The target is a HAD family hydrolase, possibly a single domain of the full protein; many enzymes of this family remove phosphate groups. The binder is a nanobody of 124 residues, numbered straight along the chain rather than by an antibody scheme. Structures and outcomes here were all computed, none measured: each mutant was judged by how favourably a structure prediction model rated its interface with the target.

Target: MTYKTVLFDMDGTLLDSLSDMHDAVNHILAENGWEARSREEIRAFVGNGARKLMERAIPETLAPQRFEAVLADYKDWYQAHNCVKTQPYPGISHVLAELEARGVKTAVVSNKPEATTKALAARFFPGMLALGQREGVEPKPSPALVTQALAELGADAAEAVYVGDSEVDVATAWNAGLPMIGVSWGFRGREGLAEAGAEVIVDTAGELLERLLEA

Starting design: EVQLVESGGGLVRAGGSLRLSCAASLRPSPDYYIFLGWFRQDPGKEREFVAAINWDGDRTSYPDSVKGRFTISKDNARNAVYLQMNNLKPEDTAVYYCAVWAFSVKDGDFKQYWGQGTQVTVSS

This is the structural model for those sequences.
Amino acid sequence: MTYKTVLFDMDGTLLDSLSDMHDAVNHILAENGWEARSREEIRAFVGNGARKLMERAIPETLAPQRFEAVLADYKDWYQAHNCVKTQPYPGISHVLAELEARGVKTAVVSNKPEATTKALAARFFPGMLALGQREGVEPKPSPALVTQALAELGADAAEAVYVGDSEVDVATAWNAGLPMIGVSWGFRGREGLAEAGAEVIVDTAGELLERLLEA
Amino acid sequence: EVQLVESGGGLVRAGGSLRLSCAASLRPSPDYYIFLGWFRQDPGKEREFVAAINWDGDRTSYPDSVKGRFTISKDNARNAVYLQMNNLKPEDTAVYYCAVWAFSVKDGDFKQYWGQGTQVTVSS
């Protein structure tokens, strides 16, 4: 095995979090008198952080101050309700346990707000480093979060791999100079990952583990 | 706004070489991460990623199927991207498309642009 470090996206990769985000967006839309969005619409909107999610979900262009207030309401509500339906994808807990047993370093790198990212990671993956979106740090596809994760882990980029489910993850890996494994169970599916340029695409957590251990 | 025009395709014997060119009309911007690259497609199949290079030219990516045989490069003075294909095999037969990935730095919005394609045929 050549990989000693694995960096993971969270939403659509480790955690099946779409239902809670869907509920959170629609809660905010209802409070503002806007029509609900479908699950498929929200799935298409996720991946670029909370600001972009709400920009896409809100049916009109808001004055900047009002948009910031709505965005803050979303972040507050979702932080309080981030784990009503959210669960790891099948087999993910086994993948992480096997990596830990072999001394492979792992971290989460997400465009999800950092407070929520750390709370979910602490709940489902205790002890794992988790970095999320915060002021002053460029979000993915910037390599900034990846670079920080590698530094905090004391890890060599030459021995690291990035695992994600979307075009943002492909670009993040390319910007960071890392190989990338796409997971088809997430938000974009096999076709979306292939169109984005993902070289390796796996369909199950078992297949992911095989690829991570084969190197 | 982005125009991509491929050239250099053709018929070649297995073991031979071809160099594809793509004239790419775009300008750099600090607001975007830009990658340039190549995909290929057989009739009735999905497009397959072949190569990518970042705007600065210092990062490249290739799938295992072409690694070591294909080399992507770019020439900013000519606004061109190249794919040098060596040791060609019959399974490399496909229409090859030039592509651009553009990601917004601030919010990650993604746009992808494609050329019209150029045929590469590798005879055994």
């Amino acid at each position: 095995m050549t990989y000693k470090t694995v960096l993971f996206d969270m939403d659509g990769t480790l955690l099946d979090s779409l239902s809670d985000m869907h509920d959170a967006v629609n809660h905010i839309l209802a409070e503002n008198g806007w029509e609900a969005r479908s699950r498929e619409e929200i799935r298409a909107f996720v991946g670029n952080g909370a600001r972009k999610l709400m920009e896409r979900a809100i049916p009109e262009t808001l004055a900047p101050q009002r948009f910031e207030a709505v965005l803050a309401d979303y972040k507050d509500w979702y932080q309080a309700h981030n784990c009503v339906k959210t669960q790891p994808y099948p087999g993910i807990s086994h993948v992480l346990a096997e990596l830990e047993a072999r001394g492979v370093k792992t971290a989460v790198v997400s465009n999800k707000p950092e407070a929520t990212t750390k709370a979910l990671a602490a709940r489902f993956f205790p002890g794992m480093l988790a970095l999320g979106q915060r002021e002053g740090v460029e979000p993915k596809p910037s390599p900034a979060l990846v670079t920080q994760a590698l530094a905090e882990l004391g890890a060599d980029a030459a021995e690291a791999v990035y695992v994600g489910d979307s075009e943002v993850d492909v670009a993040t890996a390319w910007n960071a100079g890392l190989p990338m494994i796409g997971v088809s169970w997430g938000f974009r599916g096999r076709e979306g990952l292939a169109e984005a340029g993902a070289e390796v695409i796996v369909d199950t957590a078992g297949e992911l583990l095989e690829r991570l251990l084969e190197a | 706004e982005v125009q991509l025009v491929e050239s250099g395709g053709g018929l070649v014997r297995a073991g031979g070489s071809l160099r594809l060119s793509c004239a790419a009309s775009l300008r750099p911007s600090p607001d975007y991460y830009i990658f340039l690259g190549w995909f290929r497609q057989d009739p009735g199949k999905e497009r397959e990623f072949v190569a990518a290079i970042n705007w600065d030219g210092d990062r490249t990516s290739y799938p295992d199927s072409v690694k070591g045989r294909f080399t992507i490069s770019k020439d900013n003075a000519r606004n061109a991207v190249y794919l040098q294909m060596n040791n060609l095999k019959p399974e490399d037969t496909a229409v090859y498309y030039c592509a651009v990935w553009a990601f917004s730095v601030k919010d990650g919005d993604f746009k992808q642009y494609w050329g019209q394609g150029t045929q590469v045929t590798v005879s055994s």

In the starting model, the nanobody used all three CDR loops and part of its framework. Trp174 of the target was a central contact, touched by the binder's Phe35, Phe49, Ala52, Ser61 and Trp101. Tyr33 and Phe103 covered Pro141, with Phe103 also reaching Glu167 and Ala171. Further along CDR3, Asp107 and Asp109 formed salt bridges with target Lys52, and Asp109 with Arg56 as well. Arg59 lay against Gly177, while Asn54 had no steady contact.

## Mutant 1: Arg59 to Lys, Ser61 to Asp, Gly108 to Ser

With these three substitutions in place, the binder was predicted to bind the target much more loosely. In the starting design, Arg59 packed against Gly177, Ser61 packed against Trp174, and Gly108 made a hydrogen bond to Asn48 through its backbone. The model could not place the mutant reliably, so its new contacts can't be read. Asp61 may have been a poor partner for the aromatic Trp174, but the three effects can't be separated. The starting design remained the working design.

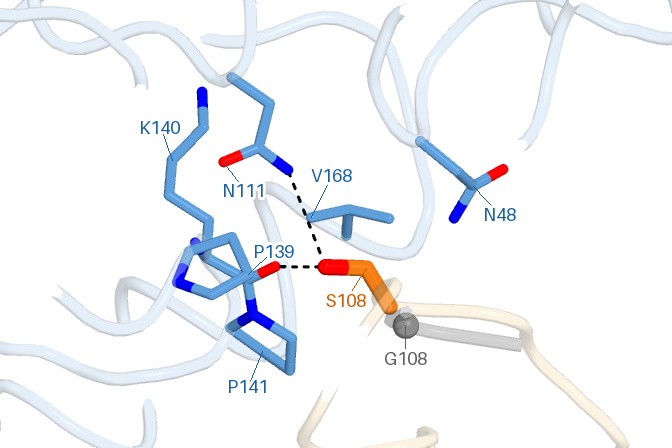
Gly108 to Ser on the binder, with the old side chain in gray, the new one in orange and target residues including Asn48, Pro139 and Pro141 in blue. Dashes in these pictures mark polar contacts in a single prediction; the text follows the consensus of the predictions, so the two can differ.

## Mutant 2: Tyr33 to Arg

Think of Tyr33 to Arg as a predicted downgrade to binding, and a large one. Tyr33, in CDR1, had packed against Pro141, Ser142 and Asn175 of the target. With Arg there, the model gave no dependable placement. A likely reason is that a charged, flexible side chain was a poor substitute for an aromatic ring beside a proline. Tyr33 was kept.

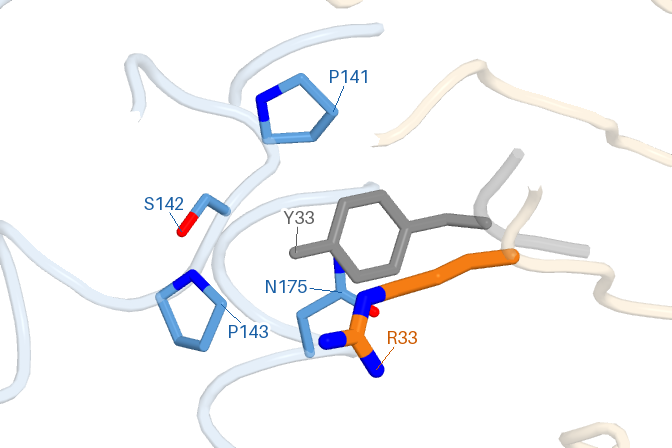
Tyr33 to Arg on the binder, shown with target residues Pro141, Ser142, Pro143 and Asn175.

## Mutant 3: Asn54 to Lys

The modelled complex suggested that Asn54 to Lys tightened binding compared with the working design. Asn54, in CDR2, had made no steady contact with the target. Lys54 formed a hydrogen bond to Asn175. Its longer side chain probably helped it reach a polar partner that Asn54 had not engaged. Lys54 was carried forward into the working design.

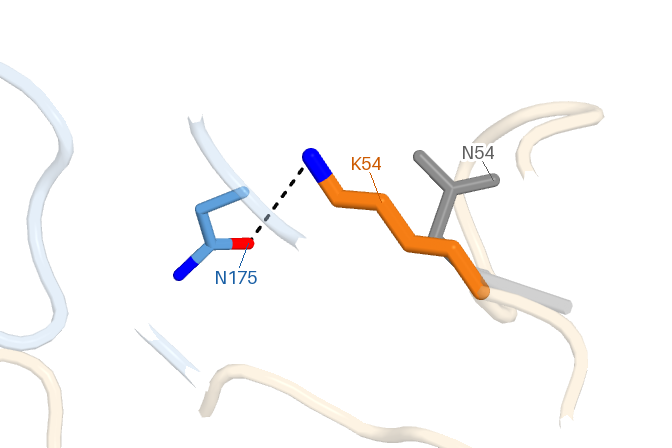
Asn54 to Lys on the binder, shown with target residue Asn175.

## Mutant 4: Phe103 to Arg

Put simply, Phe103 to Arg was predicted to make this binder stick to the target far less tightly. Phe103, in CDR3, had packed against Pro141, Glu167 and Ala171. An Arg might have been expected to pair with the negative Glu167, yet the model found no reliable placement for the mutant. The loss of a greasy aromatic side chain beside Pro141 and Ala171 probably outweighed any attraction between charges. Phe103 stayed.

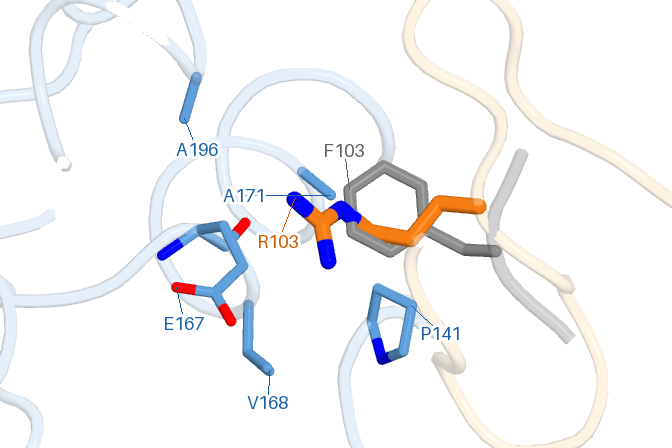
Phe103 to Arg on the binder, shown with target residues Pro141, Glu167, Val168, Ala171 and Ala196.

## Mutant 5: Phe35 to Tyr, Arg59 to Lys, Phe103 to Asp

With this trio, binding was expected to decrease greatly relative to the working design. Before the change, Phe35 packed against Trp174, Arg59 against Gly177, and Phe103 against Pro141, Glu167 and Ala171. None of the replacements could be placed with confidence. Asp103 would have put a negative charge near Glu167, a plausible source of repulsion, but the result belongs to all three substitutions together. None was carried forward.

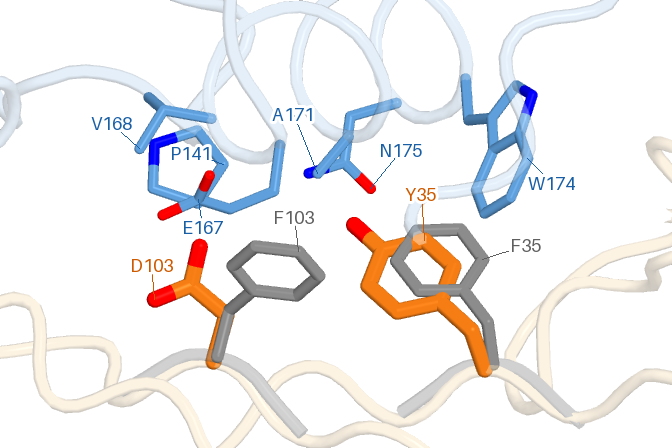
Phe35 to Tyr and Phe103 to Asp, laid onto the earlier design's pose, with target residues including Pro141, Glu167, Ala171 and Trp174.

## Mutant 6: Phe110 to Trp

Once Phe110 to Trp was in place, the binder was predicted to bind the target more tightly. Phe110, in CDR3, had packed against Glu167 alone. Trp110 kept that contact, added a hydrogen bond to Glu167 and also packed against Ala196. Trp is larger than Phe and can form hydrogen bonds through its side chain, which probably explains the gain. Trp110 joined Lys54 in the working design.

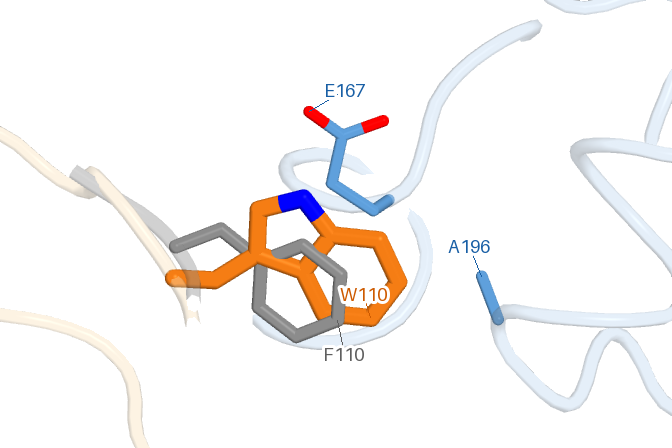
Phe110 to Trp on the binder, shown with target residues Glu167 and Ala196.

## Mutant 7: Lys54 to Tyr

Think of Lys54 to Tyr as a large predicted downgrade to binding. Lys54 had held a hydrogen bond to Asn175; Tyr54 instead packed against Val137 as the whole pose shifted. Elsewhere, Tyr33 lost its contact with Ser142, Phe39 with Glu195, and Phe49 with Trp174. The bulkier aromatic residue probably favoured a different, weaker arrangement. Lys54 was retained.

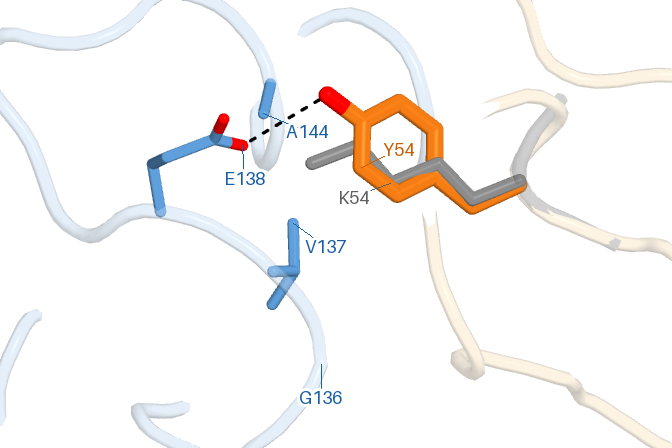
Lys54 to Tyr, with the old binder laid onto the new pose and target residues Gly136, Val137, Glu138 and Ala144 drawn.

## Mutant 8: Phe35 to His, Arg59 to Phe, Lys111 to Tyr

The modelled complex suggested that these substitutions together tightened binding compared with the working design. His35 kept the packing against Trp174 that Phe35 had made, and added a hydrogen bond to Asn175. Arg59 had packed against Gly177 and bonded to the backbone of Asn175; Phe59 gave up that bond but packed against Trp174, Gly177 and Leu178. Residue 111 had no steady contact before or after. Lys54 now bonded to the backbone of Asn175, while Asp107 lost its backbone bond to Asn48 and was no longer close to Glu55, which carries the same charge. More aromatic contact around Trp174 may have helped, but the gain can't be assigned to one substitution. All three were carried forward.

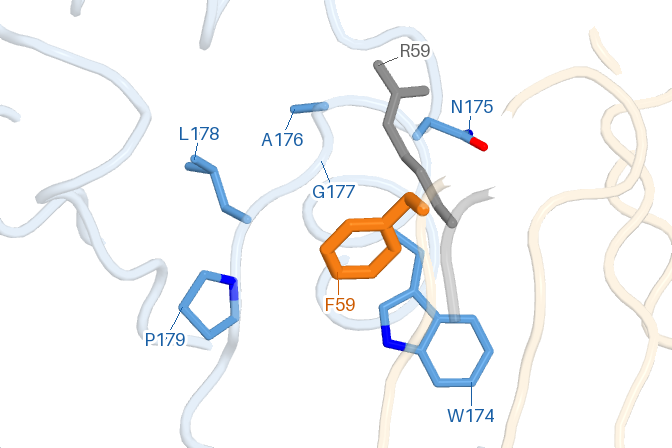
Arg59 to Phe on the binder, shown with target residues including Trp174, Asn175, Gly177 and Leu178.

## Mutant 9: Phe59 to Leu

Put simply, Phe59 to Leu was predicted to make this binder stick to the target far less tightly. Phe59 had packed against Trp174, Gly177 and Leu178, whereas Leu59 kept only Gly177. Phe49 also lost its contact with Glu199, although Trp110 gained a hydrogen bond to Glu167. Leu is greasy but smaller and not aromatic, so it probably covered Trp174 less well. Phe59 stayed.

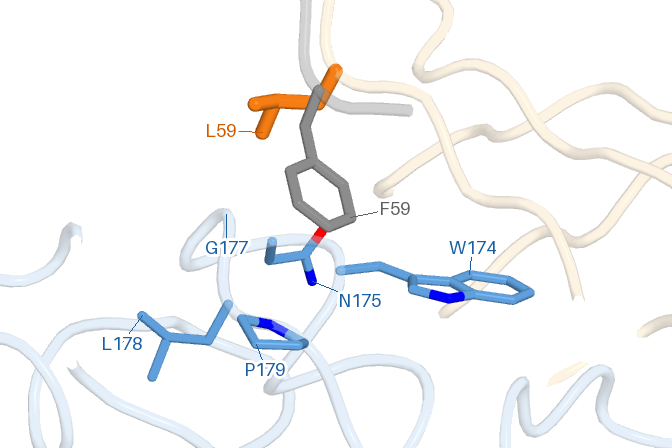
Phe59 to Leu on the binder, shown with target residues including Trp174, Gly177 and Leu178.

## Mutant 10: Ser61 to Trp

For Ser61 to Trp, binding was expected to fall greatly relative to the working design. Ser61, in CDR2, had packed against Trp174 and formed hydrogen bonds to Trp174 and Glu199. The model could not settle on a placement with Trp61. The much larger side chain may not have fitted where a small polar one had worked. Ser61 was kept.

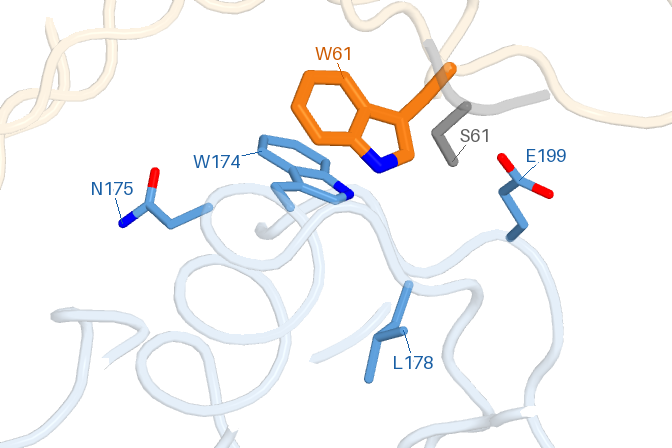
Ser61 to Trp on the binder, shown with target residues Trp174, Asn175, Leu178 and Glu199.

## Mutant 11: His35 to Tyr, Trp110 to Arg, Gln112 to Ile

With these substitutions, the binder was predicted to bind the target much more loosely. Tyr35 kept His35's packing against Trp174 and hydrogen bond to Asn175. Arg110 still packed against Glu167 but lost Ala196, and Ile112 lost the bond that Gln112 had made to the backbone of Glu195. The bonds from Lys54 and Trp101 to the target's backbone went too. Ile can't form a side-chain hydrogen bond, which may have contributed, but the shares remain unknown. The working design was unchanged.

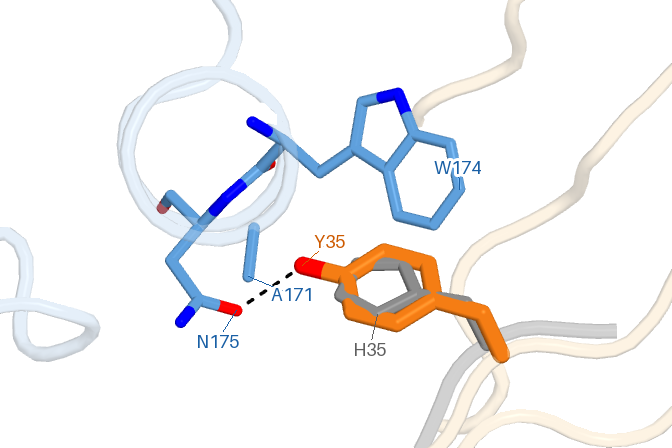
His35 to Tyr on the binder, shown with target residues Ala171, Trp174 and Asn175.

## Mutant 12: Gly108 to Leu

Think of Gly108 to Leu as a predicted downgrade to binding, though not among the largest. Gly108 had made only slight contact with Asn48 and Pro141. Leu108 gained packing against Asn48 and Pro139 and a backbone hydrogen bond to Asn48. Even so, Asp107 lost its salt bridge with Lys52, and Phe103 lost its contact with Glu167. The added bulk probably disturbed these neighbours. Gly108 remained.

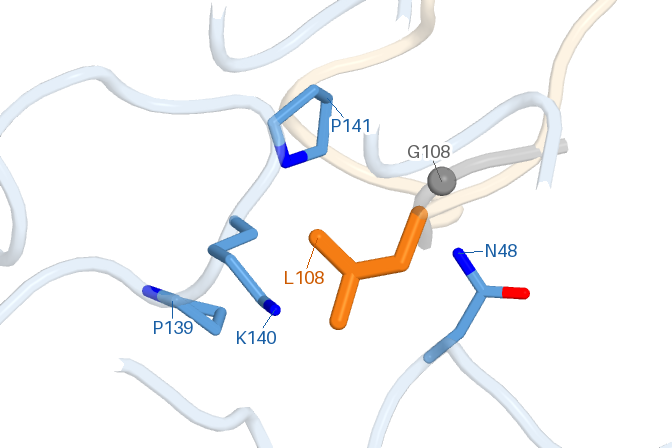
Gly108 to Leu on the binder, shown with target residues Asn48, Pro139, Lys140 and Pro141.

## Mutant 13: Phe59 to Trp, Ser61 to Asn, Asp107 to Val

The modelled complex suggested that this combination greatly loosened binding compared with the working design. Trp59 kept Trp174 and Gly177 and bonded to the backbone of Gly177, but lost Leu178. Asn61 held its bond to Glu199 but lost Trp174. Val107, being uncharged, could not replace Asp107's salt bridge with Lys52, a likely cost. The separate contributions were not resolved, and none of the substitutions was adopted.

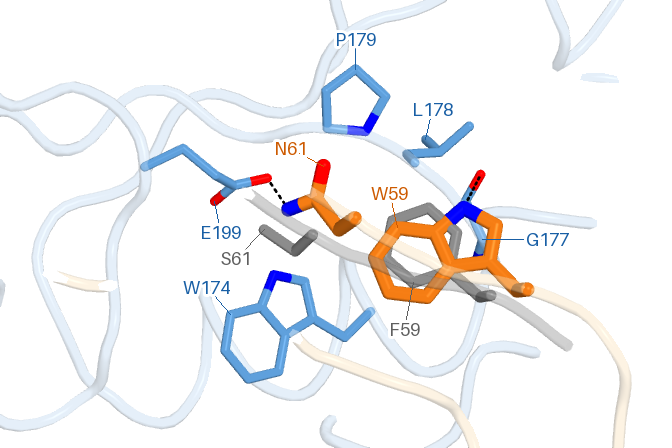
Phe59 to Trp and Ser61 to Asn on the binder, shown with target residues including Trp174, Gly177, Leu178 and Glu199.

## Mutant 14: Gly108 to His

Put simply, Gly108 to His was predicted to make this binder stick to the target far less tightly. His108 gained packing against Pro139 and a backbone hydrogen bond to Asn48, where Gly108 had made only slight contacts. Meanwhile, Tyr33 lost Pro141, Phe103 lost Glu167 and Asp107 lost its packing against Lys52. A side chain at this position probably crowded the surrounding contacts. Gly108 was kept.

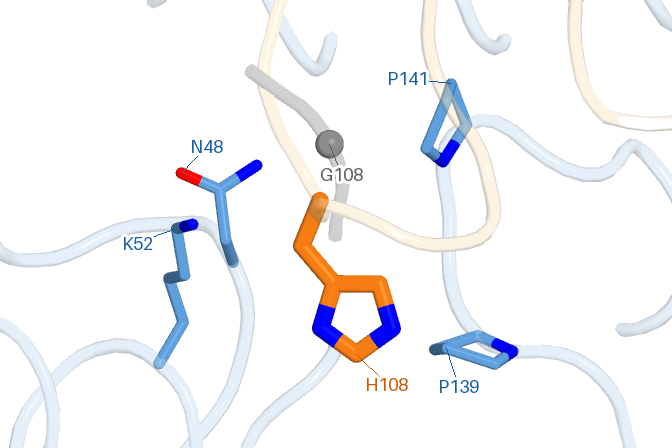
Gly108 to His on the binder, shown with target residues Asn48, Lys52, Pro139 and Pro141.

## Mutant 15: Trp101 to Tyr

With Trp101 to Tyr, binding was expected to decrease relative to the working design. Trp101, in CDR3, had packed against Trp174 and bonded to the backbone of Ala196. Tyr101 still packed against Trp174 and also touched Ala196, but the hydrogen bond was gone, as was Phe103's contact with Glu167. The smaller aromatic ring was probably only a partial replacement. Trp101 stayed.

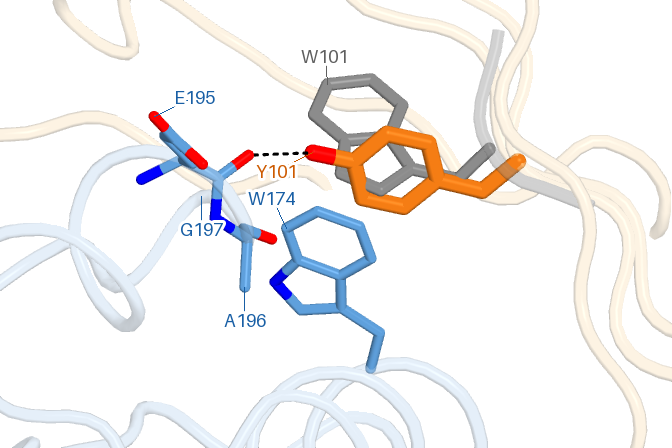
Trp101 to Tyr on the binder, shown with target residues Trp174, Glu195, Ala196 and Gly197.

## Mutant 16: Phe103 to Leu

Once Phe103 was replaced by Leu, the binder was predicted to bind the target much more loosely. Phe103 had packed against Glu167 and Ala171; Leu103 kept Ala171 and gained Pro141, but lost Glu167. Asp107 also lost its packing against Lys52. Being greasy was apparently not enough here, perhaps because Leu lacks the size and aromatic ring of Phe. Phe103 was retained.

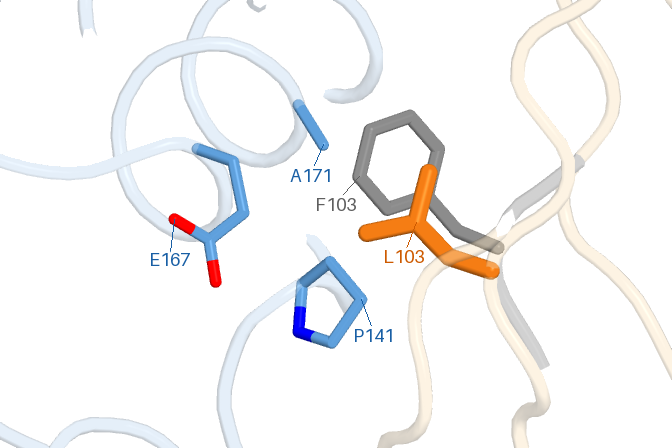
Phe103 to Leu on the binder, shown with target residues Pro141, Glu167 and Ala171.

## Mutant 17: Tyr33 to Ala

Think of Tyr33 to Ala as a large predicted downgrade to binding. Tyr33 had packed against Pro141, Ser142 and Asn175, while Ala33 made only a faint contact with Asn175. Phe103 lost Glu167, and Asp107 lost its salt bridge with Lys52. The small Ala side chain probably left much of the surface under Tyr33 uncovered. Tyr33 remained in the working design.

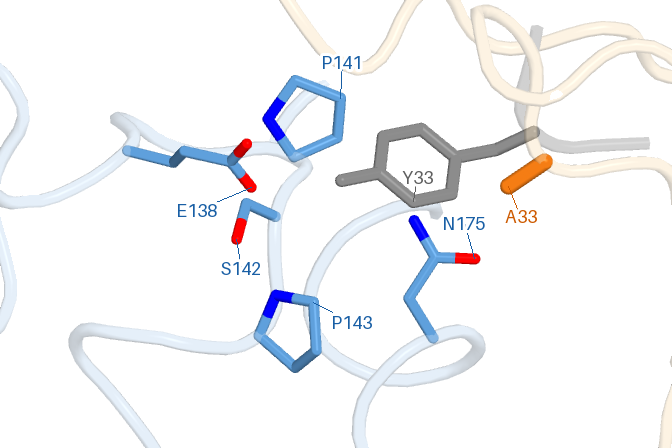
Tyr33 to Ala on the binder, shown with target residues including Pro141, Ser142, Pro143 and Asn175.

## Mutant 18: Tyr33 to Gly, Phe103 to Arg, Asp109 to Leu

The modelled complex suggested that this set greatly loosened binding compared with the working design. It removed Tyr33's packing against Pro141, Ser142 and Asn175, Phe103's packing against Glu167 and Ala171, and Asp109's salt bridges with Lys52 and Arg56. No reliable placement emerged. Uncharged Leu109 could not have kept those salt bridges, but the loss can't be divided among the three. The working design stood.

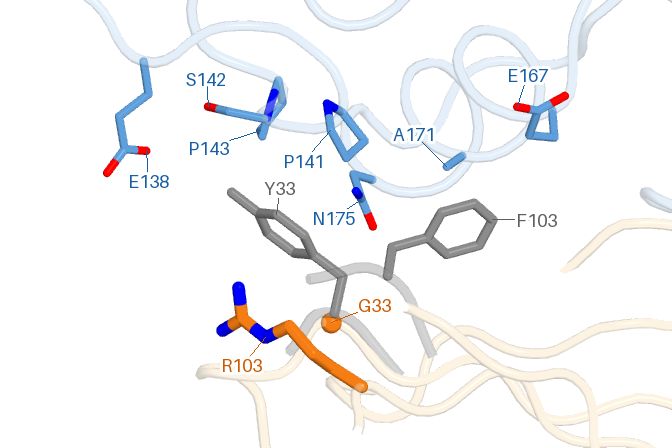
Tyr33 to Gly and Phe103 to Arg, laid onto the earlier design's pose, with target residues including Pro141, Ser142, Glu167 and Ala171.

## The final design and what this target wants

The best design was the one reached with mutant 8, carrying His35, Lys54, Phe59, Trp110 and Tyr111. Its binding was predicted to be far stronger than that of the starting design.

Final design: EVQLVESGGGLVRAGGSLRLSCAASLRPSPDYYIHLGWFRQDPGKEREFVAAIKWDGDFTSYPDSVKGRFTISKDNARNAVYLQMNNLKPEDTAVYYCAVWAFSVKDGDWYQYWGQGTQVTVSS

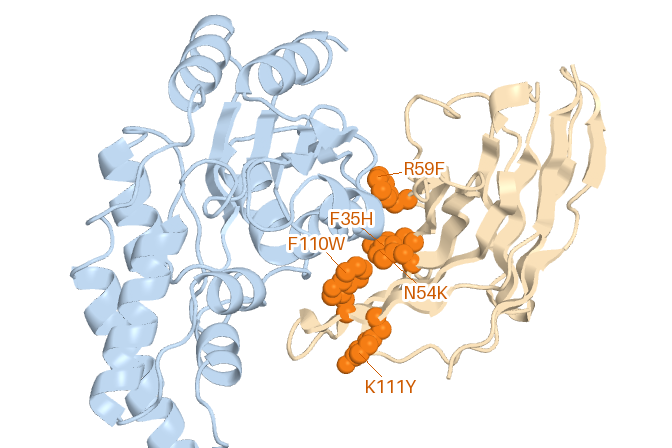
The whole final complex, with the target in pale blue, the binder in pale orange and the side chains that differ from the start as orange spheres.

The predictions favoured a binder that surrounded Trp174 with well-fitted aromatic and small polar side chains. Trp101 did better than Tyr, and Phe59 better than Leu. Ser61 was best left small, since Trp there was costly. Tyr33 and Phe103 carried the neighbouring surface around Pro141 and Ala171: Arg or Ala at 33, and Arg or Leu at 103, were all predicted to be much worse.

At the edges, polar reach paid off. Lys54 suited Asn175 better than Asn or Tyr did, and Trp110 combined packing with a hydrogen bond to Glu167 when it was introduced. Gly108 was best left without a side chain, as both Leu and His lowered the predicted binding. Asp107 and Asp109 matched the positive Lys52, and Asp109 also matched Arg56, so keeping their negative charge seemed prudent. That advice is less certain, because both were replaced only alongside other residues. The same doubt applies to Gln112 and its bond to the backbone of Glu195, and to the individual value of His35 and Tyr111.